The starting design was an 84-residue minibinder that laid three helices against a mostly helical, largely hydrophobic face of its target, an HTH hxlR-type domain-containing protein from Cuniculiplasma. All structures and binding outcomes here were computed predictions, not experimental measurements.

Target sequence: MHNGETICITKSEEVLKILGKKYTLLIIGILGNNTEMSFNDIKKSVGCPRSNLLSMRLKEMEYTGIIKRKVMNSRPVSVKYSLTSSGNELRENLIPLFKWIEYNCYANL

Starting binder: SVLAEIMSSFPRQYAEALREAVEVAKARARENGESAEEIFFELLAEILTEFFKETLGASEKLAVEVAESLVDWLREYREERRRH

Helix 1 ran along the target from L90 to L109, and helix 2 reached target L16, I101 and Y106. Helix 3 crossed from target L16 to E102, setting the binder's W73 among target L25, L94 and F98.

The first candidate combined S1→A, L44→M and L56→Y and, set against the start, was predicted to be a weaker binder. Binder S1 had only grazed the target, while L44 and L56 in helix 2 had rested against target I101 and L16. The variant could not be placed reliably. Reshaping those hydrophobic contacts may have hurt, but no single mutation could be blamed.

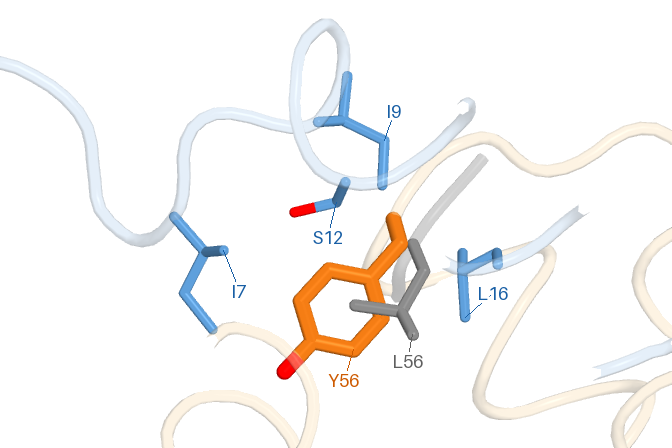
L56→Y near target I7, I9, S12 and L16, with the old side chain gray, the new one orange and target residues blue. In every panel, a dashed line is a polar contact in that particular model; the text follows the consensus of the predictions, so the two can differ.

With A25→I in helix 1, predicted affinity sank below that of the start. The alanine had just brushed target L109, and the isoleucine variant had no dependable binding mode. Perhaps there was too little room for a branched side chain.

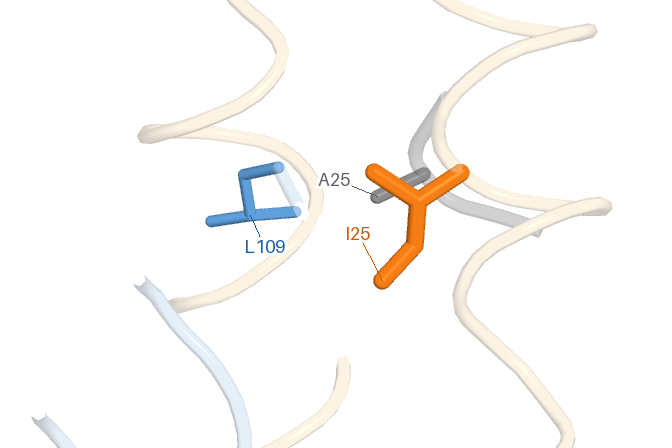
A25→I laid onto the earlier design's pose, beside target L109.

Modelled binding strength for L62→Q, in helix 3, seemed level with the start, which was retained. Glutamine kept the contact with target K17 but gave up L16, while helix 1 gained some contacts and lost others. Apparently this position did not have to be hydrophobic.

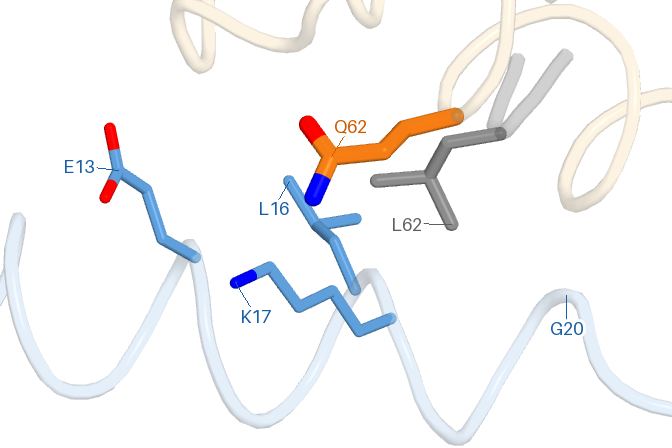
L62→Q with target E13, L16, K17 and G20.

In the candidate carrying L3→Y, L44→D, R78→H and R81→K, predicted recognition of the target was poorer. Binder L3 had touched target L90 and N93, L44 had met I101, R78 had met Y106, and R81 had formed a salt bridge with E102. No trustworthy complex emerged. A carboxylate beside hydrophobic I101 was a plausible cost, though it was not tested alone.

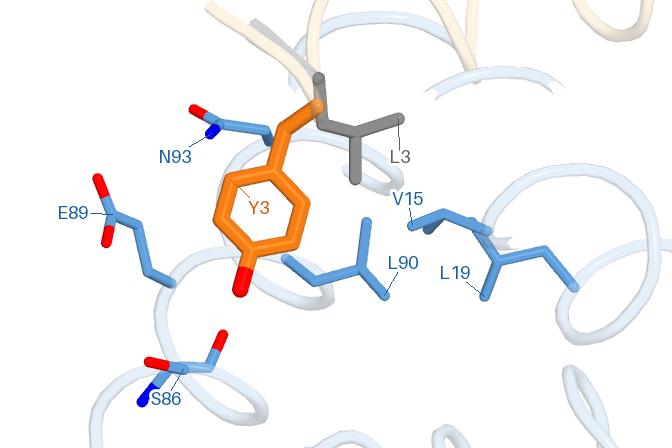
L3→Y with target V15, L19, L90 and N93.

The binder was next modified through L62→W, and its computed affinity held steady. Tryptophan hydrogen-bonded to the backbone of target L16 and lay against L16 and G20 instead of L16 and K17. Binder F52, E65 and V66 lost contacts in the same patch, which may have cancelled any gain. Leucine stayed.

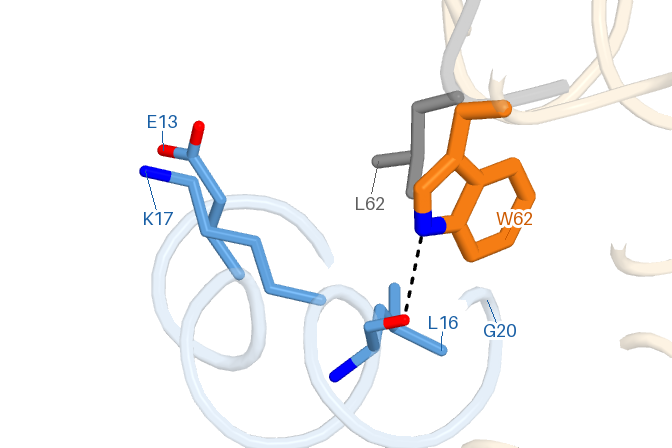
L62→W with target E13, L16, K17 and G20.

For S69→N in helix 3, the predicted verdict was an improved binder. Serine had simply rested against target L25. Asparagine kept that contact and added hydrogen bonds to the backbone of target L19, G20 and K21. Backbone groups where a helix gives way to a loop often lack partners, and the longer amide side chain probably reached what serine could not. This became the best design so far.

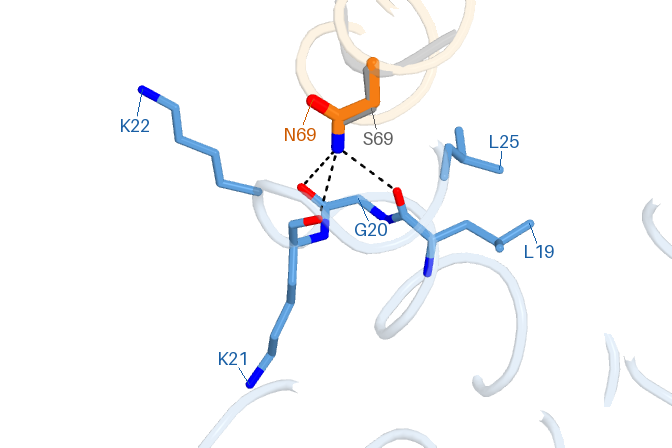
S69→N with target L19, G20, K21, K22 and L25.

The W73→E candidate, set against the best design so far, was a weaker binder in the prediction. The tryptophan had contacted target L25, I28, G29, R91, L94 and F98, and with glutamate the binder found no convincing position. Burying a charge in such greasy surroundings was the likely problem.

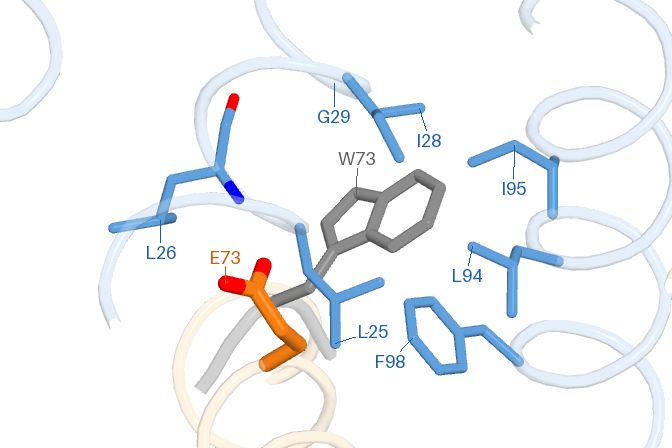
W73→E with target L25, I28, G29, L94 and F98.

With S1→E, N69→S and E76→L together, expected affinity dropped below the best design so far. The mutations removed the amide that bonded to the target backbone, replaced a helix 3 glutamate touching target L26, and put an acid at the binder's N-terminus. The resulting pose was uncertain. Reverting position 69 probably contributed, but the roles of the other two could not be separated.

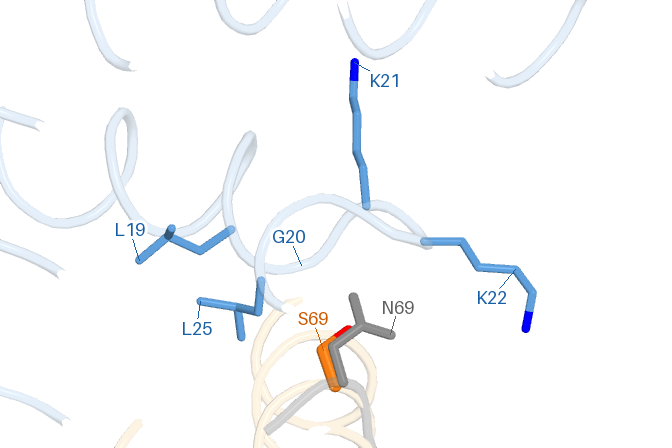
N69→S with target L19, G20, K21, K22 and L25.

Computed binding strength for A36→P, E37→K and R78→T seemed higher than for the best design so far. In helix 2, positions 36 and 37 had only skimmed target L109. Now both settled against it, and K37 also reached target Y106. In helix 3, T78 kept the Y106 contact without arginine's salt bridge to target E102, while binder V22, K26 and F40 each shed a contact. A closer fit around the target's C-terminus may have outweighed those losses. All three mutations were carried forward.

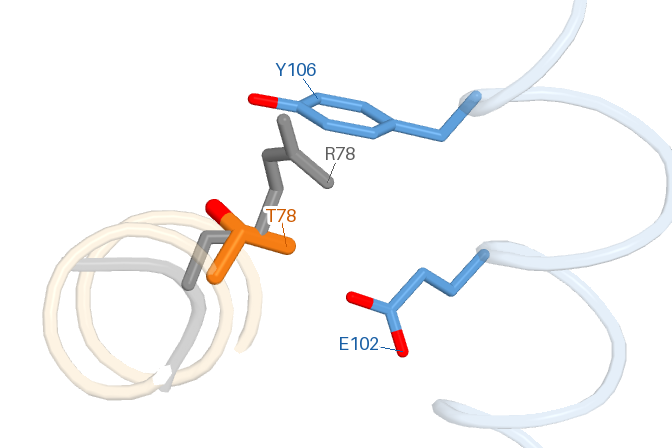
R78→T with target E102 and Y106.

In the L62→I candidate, modelled recognition of the target was poorer. Isoleucine touched target L16 and K17 just as leucine had, and the only loss was between binder W73 and target I28. The contacts did not really explain this result.

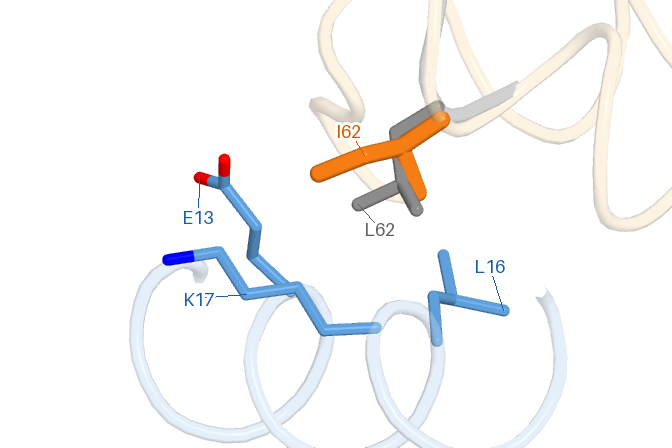
L62→I with target E13, L16 and K17.

When helix 3 was modified through V66→W, predicted affinity fell. Tryptophan kept valine's contacts with target L16, L19 and G20 and even hydrogen-bonded to the L16 backbone. However, binder F52 lost target L16, and binder L3 lost target L90. The bulky ring may have disturbed the wider fit more than a hydrogen bond could repay.

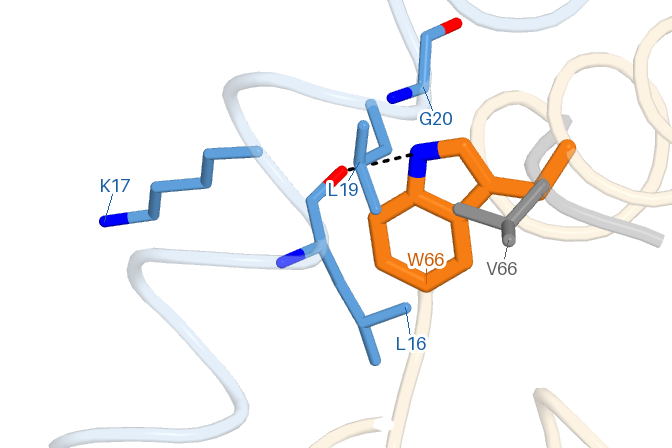
V66→W with target L16, K17, L19 and G20.

For A4→S, N69→Y and T78→V, the computed verdict was a severely impaired binder. Binder S4 added a hydrogen bond to target N93, and V78 touched target E102 as well as Y106. But Y69 merely leaned on target G20, giving up the backbone hydrogen bonds and L25, and binder S1, M7 and P36 also lost contacts. Given the earlier gain from asparagine alone, its removal was the leading suspect, though not an isolated cause.

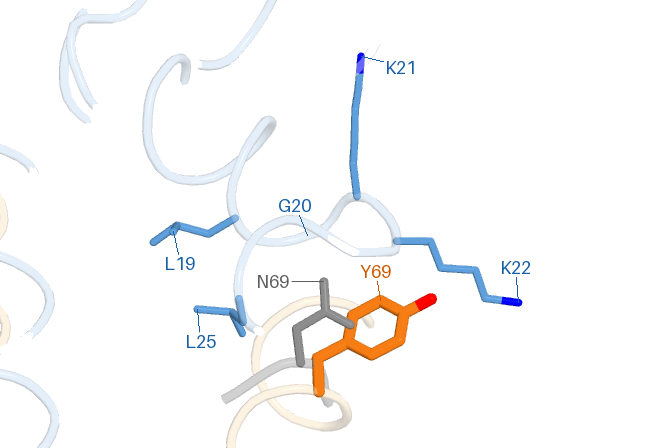
N69→Y with target L19, G20, K21, K22 and L25.

With P11→I in helix 1, predicted affinity rose above the best design so far. Isoleucine met the same target residues as proline, L97 and W100. The gains lay elsewhere: binder V2, L3 and I6 picked up target K11, V15 and I7, respectively, although binder P36 lost target L109 and E80 lost a hydrogen bond to target N33. Proline disrupts helical hydrogen bonding, so removing it may have let the start of the helix sit better. The mutation was kept.

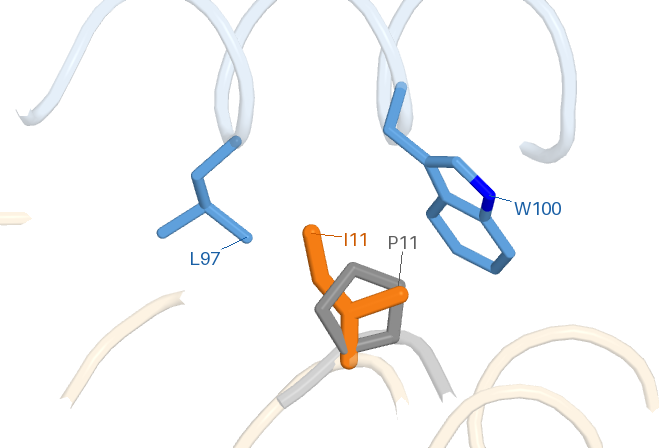
P11→I with target L97 and W100.

Modelled binding strength for W73→L seemed level with the best design so far, so tryptophan remained. Leucine held target L25 and F98 and added L26, while letting go of I28, G29, R91 and L94. Taken with the glutamate result, this suggested that hydrophobic character mattered more here than a large ring.

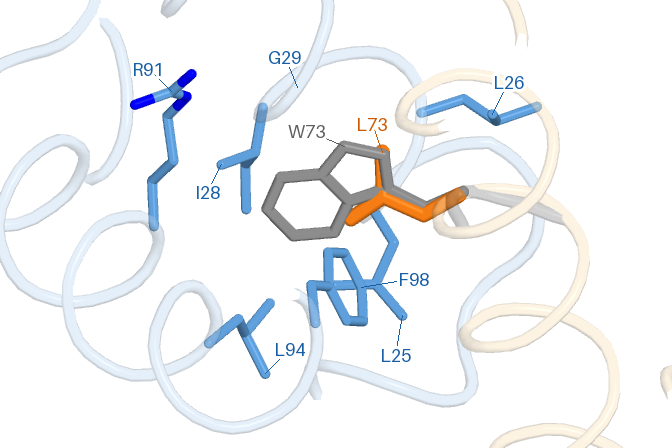
W73→L with target L25, L26, I28, G29, R91, L94 and F98.

In the L74→F candidate, predicted recognition of the target was better. This helix 3 leucine had touched target F98 and I101, and phenylalanine extended the contact to E102 and Y106. Nearby, binder Y77 gained a hydrogen bond to target E102, although binder L3 slipped off target V15. The ring probably filled the space between the target's aromatic residues more fully, and it was carried forward.

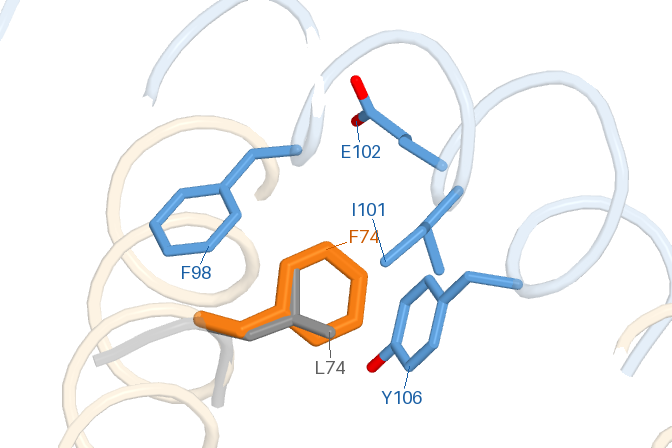
L74→F with target F98, I101, E102 and Y106.

The binder was then modified through S8→R, I11→Q, W73→L and E76→L, and its computed affinity rose. In helix 1, R8 grazed target E5 where serine had no lasting contact, and Q11 kept target L97 and W100. In helix 3, L73 retained only target L25 and F98, while L76 covered target G29 in addition to L26 and I30. Binder L3 regained target V15 and D72 met target L26, though L70 and F74 each lost a contact. Leucine at 76 plausibly suited that nonpolar patch better than glutamate, but it had also appeared in a losing combination, so the credit belonged to the set. All four were kept.

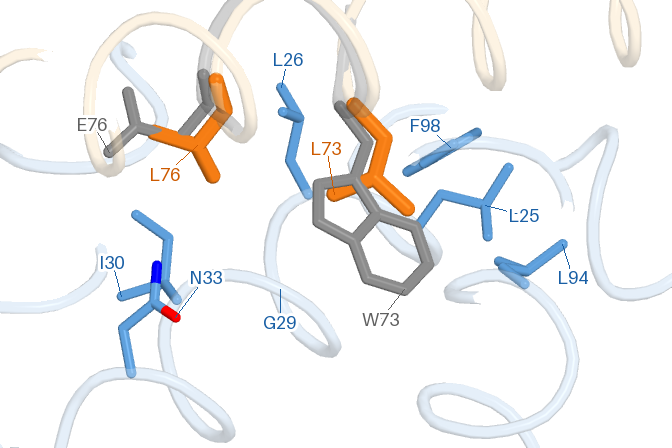
W73→L and E76→L with target L25, L26, G29, I30 and F98.

That candidate was the best overall, with a confidently modelled interface and far better predicted binding than the start. It carried S8→R, P11→Q, A36→P, E37→K, S69→N, W73→L, L74→F, E76→L and R78→T.

Final binder: SVLAEIMRSFQRQYAEALREAVEVAKARARENGESPKEIFFELLAEILTEFFKETLGASEKLAVEVAENLVDLFRLYTEERRRH

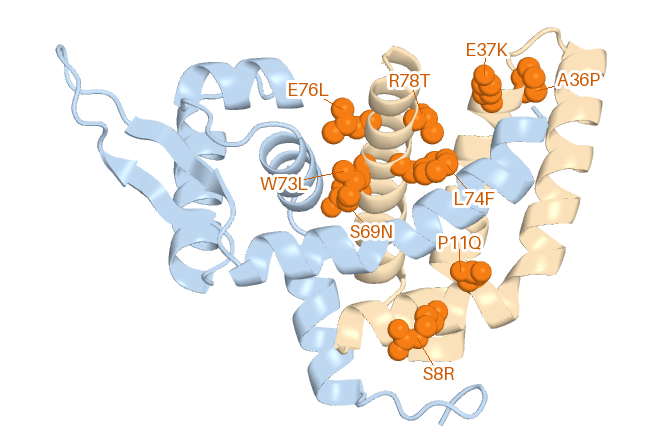
The whole final complex, with the target pale blue, the binder pale orange and side chains that differ from the start as orange spheres.

Against this target, the predictions favored a broad hydrophobic interface with a well-placed polar anchor. On binder helix 3, the clearest preferences were asparagine at 69, bonding to the backbone of target L19 to K21, and phenylalanine at 74, against target F98, I101 and Y106. Position 73 accepted leucine or tryptophan, and position 66 did better with compact valine than with tryptophan. In helix 1, isoleucine at 11 beat proline beside target L97 and W100, and glutamine served there in the final combination. Binder L76, and P36 with K37 and T78, had support only as parts of groups. The binder's nonpolar L3, M7, F40, L44 and L56 remained in the interface, as did its R81 salt bridge to target E102, though none was tested alone.

The predictions disfavored glutamate at binder position 73, isoleucine at 25 or 62, and the combinations that replaced L44 or N69. They also gave no reward for an extra hydrogen bond when it came with a bulky ring and lost contacts around target L16.